# Nanobody variants against an anti-anti-sigma factor

The target is an anti-anti-sigma factor from Amycolatopsis.

Target sequence: MTALRAIWTTPDPRTLRGALSGDLDQVTGDDLLTELTAQLTPGLDDVRLDCGTLGHCDSYGLSILLMIARRVRASGANLHLDERPPELERLLHQTRTLDFLTARAPAE

Starting nanobody, numbered sequentially along the chain: EVQLLESGGGEVQPGGSLRLSCAASGFTVSTSILSWYRQAPGKQREWVSIIFLEGITTYAESVKGRFTISRDNAKNTLYLQMSSLRAEDTAVYYCARYNFSARNIFSEKSQYWGQGTLVTVKP

The two are predicted to dock like this:
Amino acid sequence: MTALRAIWTTPDPRTLRGALSGDLDQVTGDDLLTELTAQLTPGLDDVRLDCGTLGHCDSYGLSILLMIARRVRASGANLHLDERPPELERLLHQTRTLDFLTARAPAE
Amino acid sequence: EVQLLESGGGEVQPGGSLRLSCAASGFTVSTSILSWYRQAPGKQREWVSIIFLEGITTYAESVKGRFTISRDNAKNTLYLQMSSLRAEDTAVYYCARYNFSARNIFSEKSQYWGQGTLVTVKP
């Protein structure tokens, strides 16, 4: 089990980026949700989670990603899961959640 | 102890509707990832639908638009509302609770299972 860390940056005024490392599970997931929610501001178009160094993501972690997607979409932004490792890609495909996670926010 | 008890199966005509129930004990449905599976005679068990924390749901393509998974936290019960039923929906339907320590949500050891309820859609 590896502690999850997120490094938040704003590459432009309408984009929030989080580089994730460590494991996303029942030990770490609630903190990630809290951190991301605190970073959301009006006027963001995109929230990009760089998953390239994400370790393990279990089904609790997937539930957290789904909650994140819901909150990002409610704020008017689009969620992106960049650099998804093969284990995460397989999980999203097998659960049919990728479309939900990457759905564009409704206009207006 | 964790227990899941399915009910509501029966015979139905094509195009008909049924609601399946899964009464849970030994755990709380609102803090669980819960799913429905089905197994037709002679076939492998297949995933039907999942309800995640906070109520987000996904469906297998074969049932999307016809089936709705839901839960009633006060009754600690999971439901599957089935409509527009077809002959190919005939199967034993199982509810399942995902074991958080598992990595593959579709693995049988990743789940606590109920006993199943038979749904028969007449030809």

All structures and binding outcomes here are computed predictions, not measurements.

## 1. F52M and I56L

Our model estimates that F52M with I56L diminishes binding relative to the starting design, which remains the parent. Both positions lie in CDR2, where F52 rests against the target's L62, L66 and T97, and I56 against its L66, R70 and F100. The candidate cannot be placed reliably, so its contacts are unknown. Both replacements are still hydrophobic, which suggests that this patch cares about shape, though either mutation could be responsible.

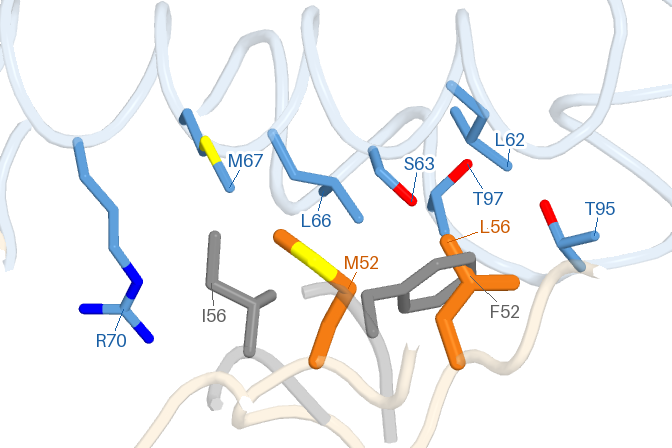
F52M and I56L, with old side chains in gray, new ones in orange and target residues, including L62, L66, R70 and T97, in blue. Dashes in these pictures mark polar contacts in a single prediction; some don't hold up in repeat predictions, and the text doesn't count them.

## 2. L53Y and F106S

Introduced together, L53Y and F106S are a predicted setback for binding. In the parent, L53 of CDR2 lies along the target's helical Y60, S63 and M67, while F106 of CDR3 covers its Q94 and T95. No dependable complex emerges for the candidate. Tyrosine may crowd the first site, or serine may leave the second uncovered.

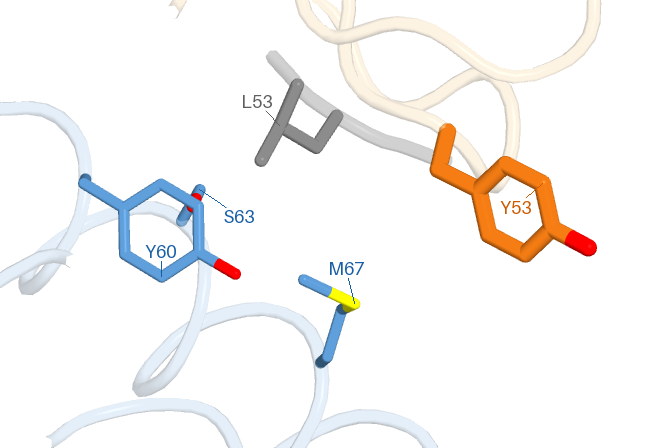
L53Y beside target Y60, S63 and M67.

## 3. F52L and N104F

With F52L and N104F, the computed affinity is compromised. One mutation removes the ring that meets target L62, L66 and T97, and the other adds a ring at a CDR3 position that only grazes target Q94. The new binding geometry is uncertain, and this pair alone cannot apportion the loss.

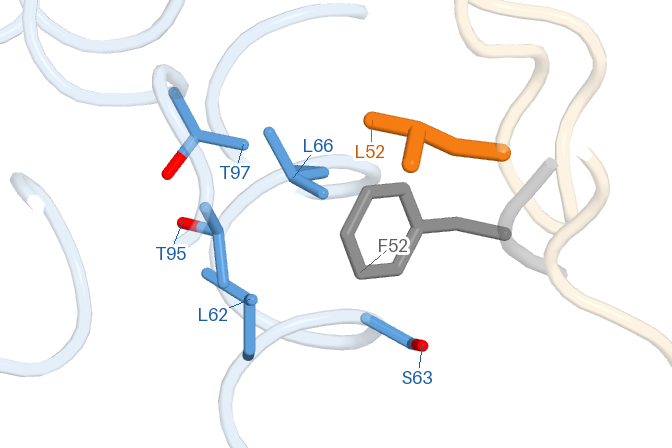
F52L among target L62, S63, L66, T95 and T97.

## 4. I33T and F100M

I'd call I33T with F100M a loser for predicted binding. The parent's I33, in CDR1, touches target S59, and its F100, in CDR3, leans on target Y60. Threonine is smaller and more polar than isoleucine, and methionine gives up an aromatic pairing. Either might loosen this region, but there is no trustworthy pose to check.

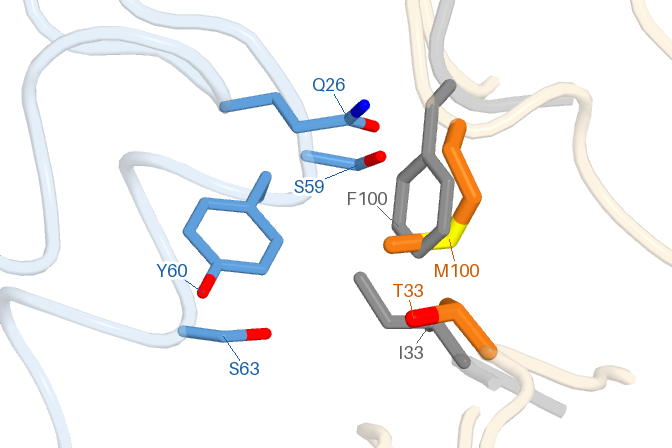
I33T and F100M near target Q26, S59, Y60 and S63.

## 5. F52L

For F52L alone, modelled binding to the target is lower. This isolates position 52: the mutation hurts without N104F, and again the nanobody finds no convincing placement. I infer that the broad, flat phenylalanine ring covers target L62, L66 and T97 in a way that the smaller, branched leucine cannot.

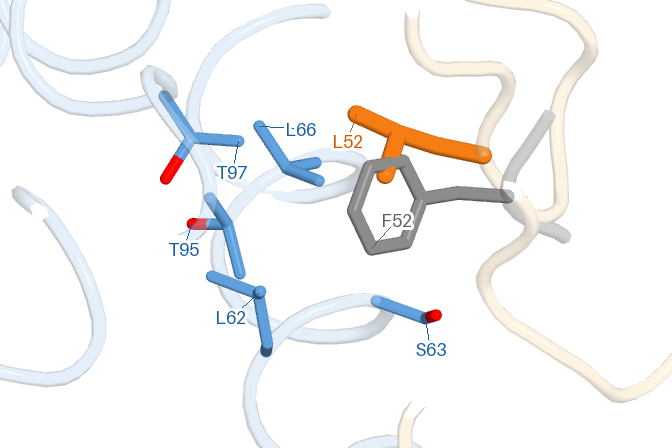
F52L facing target L62, S63, L66, T95 and T97.

## 6. G55D

Our model estimates that G55D greatly boosts binding, and this candidate becomes the parent. Neither glycine nor aspartate makes a lasting target contact from this CDR2 position. The gains appear next door, where binder L53 adds a backbone hydrogen bond with target S63, and binder E54 adds a salt bridge to target R70. Aspartate is less flexible than glycine, so it may favor a loop shape that presents these neighbors better.

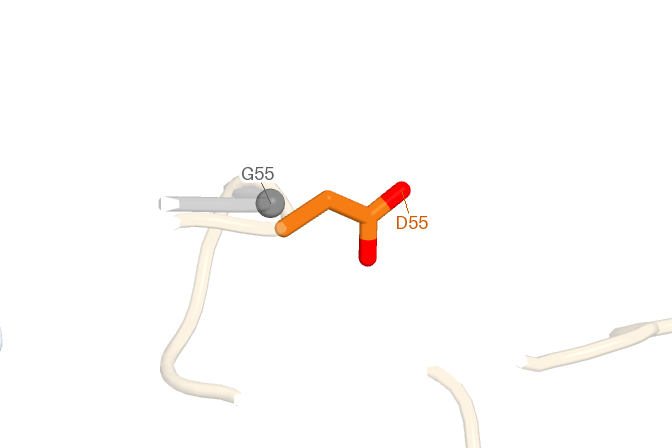
G55D, with no target residue close enough to draw.

## 7. E54L and A102F

In this binder, E54L with A102F is a major setback for predicted binding. The parent's E54 touches target M67, shares a backbone hydrogen bond with R70 and forms salt bridges with R70 and R71, which leucine cannot do. In CDR3, A102 sits against target E87 and L91 and bonds backbone to backbone with C57, so a phenyl ring may not fit. Lost charge and added bulk are both plausible causes, and the candidate's pose is too uncertain to distinguish them.

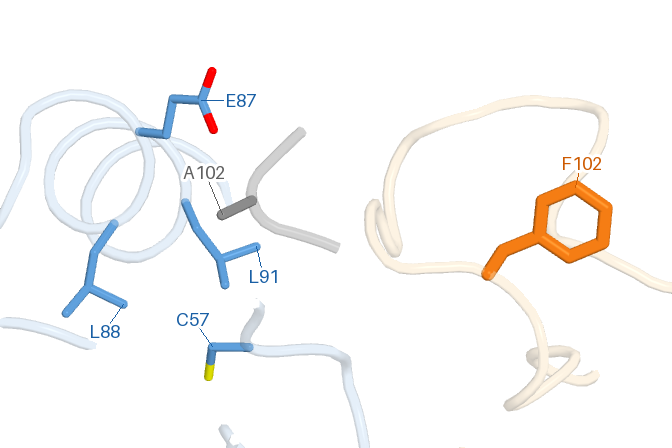
A102F, laid onto the parent's pose, beside target C57, E87, L88 and L91.

## 8. I56D

Introduced into the binder, I56D gives a predicted affinity that is severely compromised. Isoleucine nestles among the target's L66, R70 and F100, whereas the aspartate variant has no reliable placement. The nearby arginine might seem to invite an acid, but I suspect that losing hydrophobic contact, and putting a charge beside leucine and phenylalanine, costs much more than a salt bridge could repay.

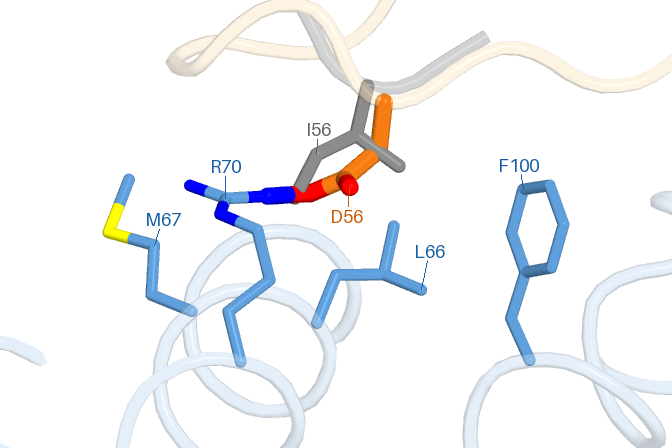
I56D against target L66, M67, R70 and F100.

## 9. T58W and N99S

I'd call T58W with N99S a heavy loser for computed binding. T58, in CDR2, hydrogen-bonds to the backbone of target T95 and fits against R96 and T97, while N99, in CDR3, has no persistent partner. Tryptophan removes the hydroxyl and adds considerable bulk, making it the likelier culprit, but with paired mutations and no credible pose that remains an inference.

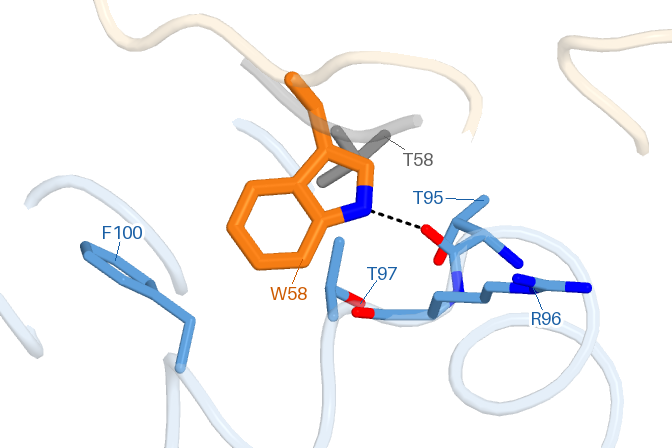
T58W near target T95, R96, T97 and F100.

## 10. Y98I and S107A

For Y98I with S107A, predicted binding is higher, and both CDR3 mutations pass into the parent. Position 98 only brushes target S59 before and after, and position 107 has no consistent contact in either form. What changes is binder F100, which gains a backbone hydrogen bond with target S59. The loop may settle differently, although the direct contacts do not explain the gain and neither mutation can take sole credit.

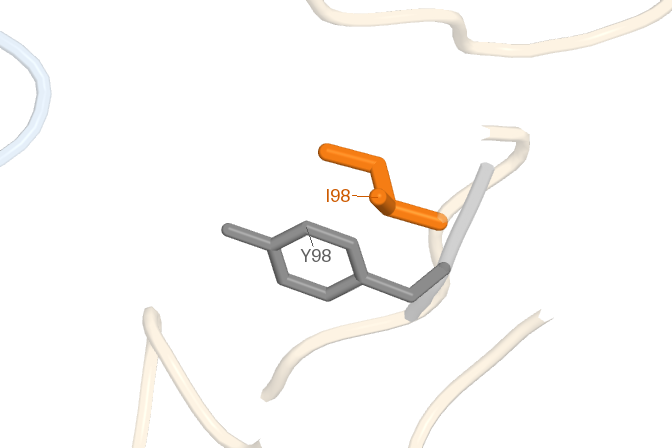
Y98I, with no target residue within drawing distance.

## 11. R103K

Our model estimates that R103K leaves binding essentially unchanged, so the parent keeps arginine. This CDR3 residue forms a salt bridge with target E87, whereas lysine holds no stable contact. Apparently the bridge contributes little, as often happens when water competes for surface charges.

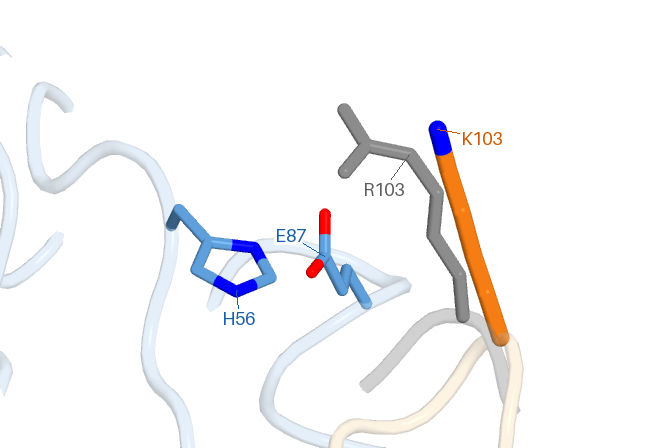
R103K near target H56 and E87.

## 12. T58G and F100R

Introduced into the parent, T58G and F100R are a large setback for modelled binding. Glycine loses threonine's hydrogen bond to the target's T95 backbone and its contact with T97. At binder position 100, arginine retains backbone bonding around target S59 and Y60, but lies against Y60 where phenylalanine met S59, L91 and T95.

Binder A102 gains a backbone bond with target S59, and binder R103 reaches target D58, yet these do not compensate. Both mutations withdraw contact from target T95, which may be part of the cost.

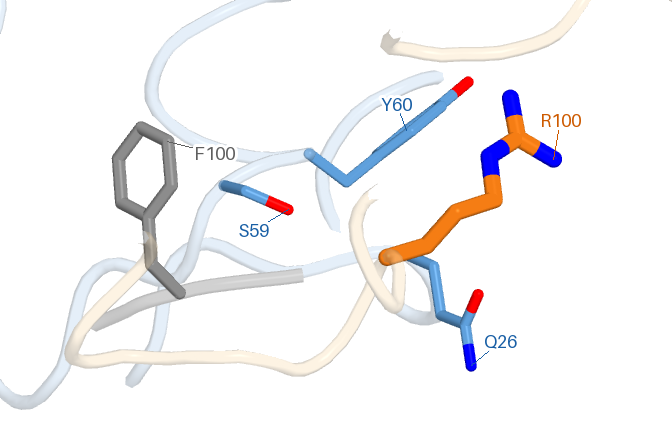
F100R, with the parent laid onto the new pose, near target Q26, S59 and Y60.

## 13. I56L and R103Y

Together, I56L and R103Y compromise the expected affinity. Leucine keeps isoleucine's contacts with target L66, R70 and F100 but no longer reaches M67. Tyrosine rests against target H56 and E87 in place of the salt bridge to E87. Since R103K loses that bridge without penalty, I lean toward altered branching at position 56 as the cause, though tyrosine could carry its own cost.

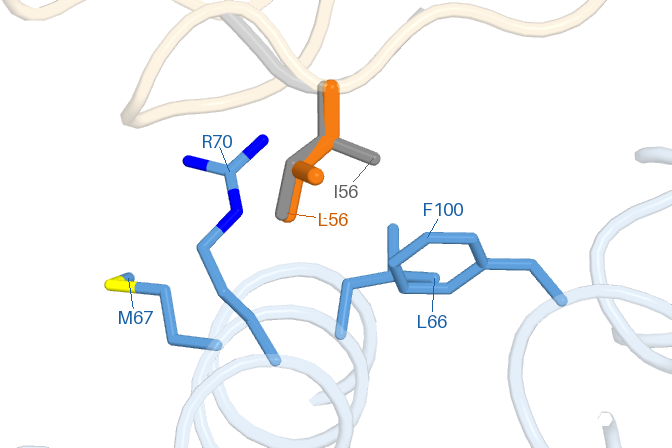
I56L beside target L66, M67, R70 and F100.

## 14. F52L

On the current parent, I'd call F52L a loser for predicted binding by a wide margin. Phenylalanine here spans target L62, S63, L66 and T97, and with leucine the model cannot settle on a complex. The gains elsewhere in CDR2 and CDR3 evidently do not make this ring dispensable.

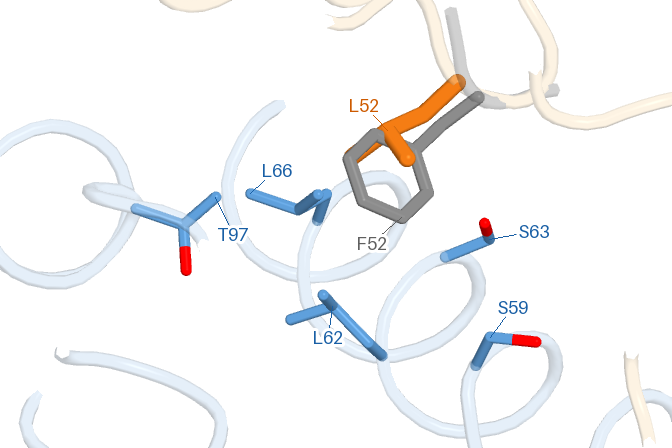
F52L with target S59, L62, S63, L66 and T97.

## 15. N99P

For N99P, computed binding is higher, and the candidate becomes the parent. Proline, like asparagine, only skims target S59, so the effect looks indirect. Binder F52 now reaches target T95, while binder F100 gains contact with target Q26 and a backbone-to-backbone bond with Y60, giving up one hydrogen bond to S59. Replacing asparagine may allow CDR3 to sit more comfortably against the target.

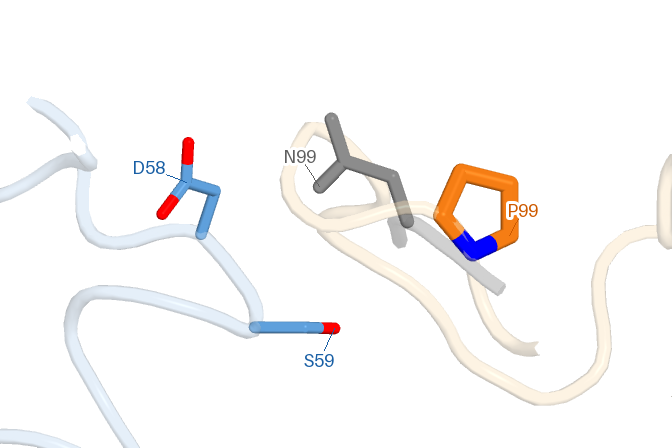
N99P near target D58 and S59.

## 16. P99S

Our model estimates that P99S makes no real difference to binding, and proline stays. Serine has the same glancing contact with target S59. Binder F52 loses its contact with target T95, and binder N104 its hydrogen bond to target Q94, at no evident cost. The preceding gain may therefore owe more to removing asparagine than to proline's rigidity.

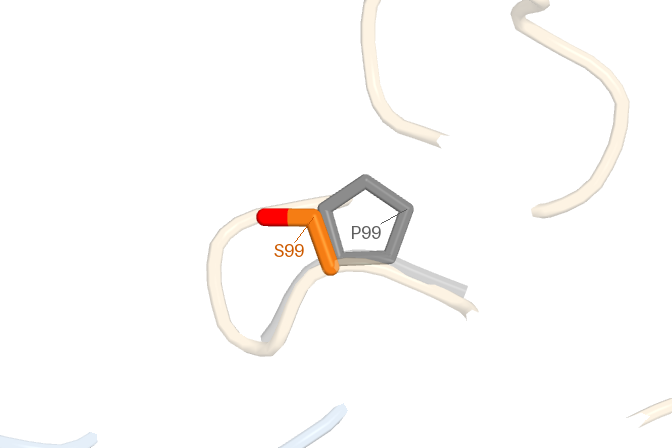
P99S, with no target residue near enough to show.

## 17. R103S

Introduced into this binder, R103S is a neutral change for predicted binding, and the parent stands. Arginine here hydrogen-bonds to target H56, lies against H56 and D58, and pairs with E87. Serine makes only faint contact with these and nearby residues. As with lysine, the result suggests that arginine's interactions bring little net benefit, however extensive they look.

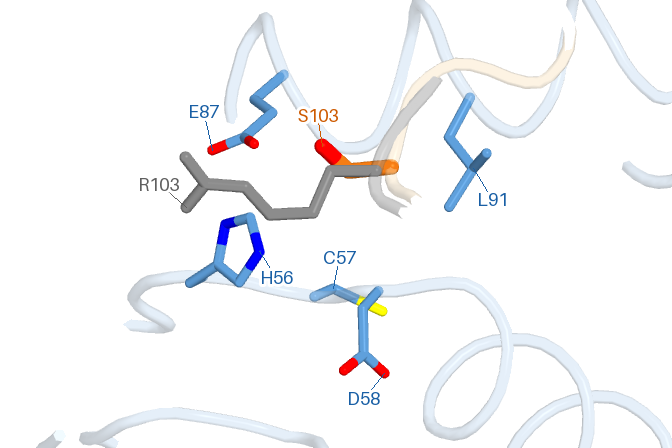
R103S near target H56, C57, D58, E87 and L91.

## What the target wants from a binder

The best design carries G55D, Y98I, N99P and S107A. It is predicted to bind far better than the start, with a confidently modelled interface.

Final sequence: EVQLLESGGGEVQPGGSLRLSCAASGFTVSTSILSWYRQAPGKQREWVSIIFLEDITTYAESVKGRFTISRDNAKNTLYLQMSSLRAEDTAVYYCARIPFSARNIFAEKSQYWGQGTLVTVKP

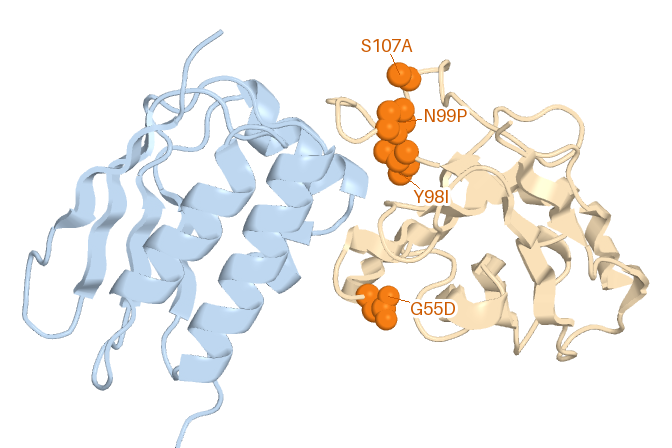
The final complex, with the target in pale blue, the binder in pale orange and the side chains that differ from the start as orange spheres.

The predictions favor a CDR2 that lays well-fitted hydrophobic side chains along the target helix from Y60 to R70. The firmest evidence is for phenylalanine at binder position 52 and a nonpolar residue, probably best isoleucine, at 56. Contacts and paired mutations also support leucine at 53, glutamate at 54 facing target R70 and R71, and threonine at 58 bonding to the target's T95 backbone.

In CDR3, again on paired evidence, they favor phenylalanine at 100 beside target Y60, a small residue at 102 where the backbones meet, and phenylalanine at 106 against target Q94. Position 103 accepts arginine, lysine or serine. The predicted gains come from residues with little or no target contact, which probably shape the loops: aspartate at 55, proline or serine at 99, and isoleucine at 98 together with alanine at 107.

The predictions argue most directly against leucine at 52 and aspartate at 56. More tentatively, they disfavor removing the charge at 54, making 58 much larger or smaller, replacing the ring at 100 and adding bulk at 102.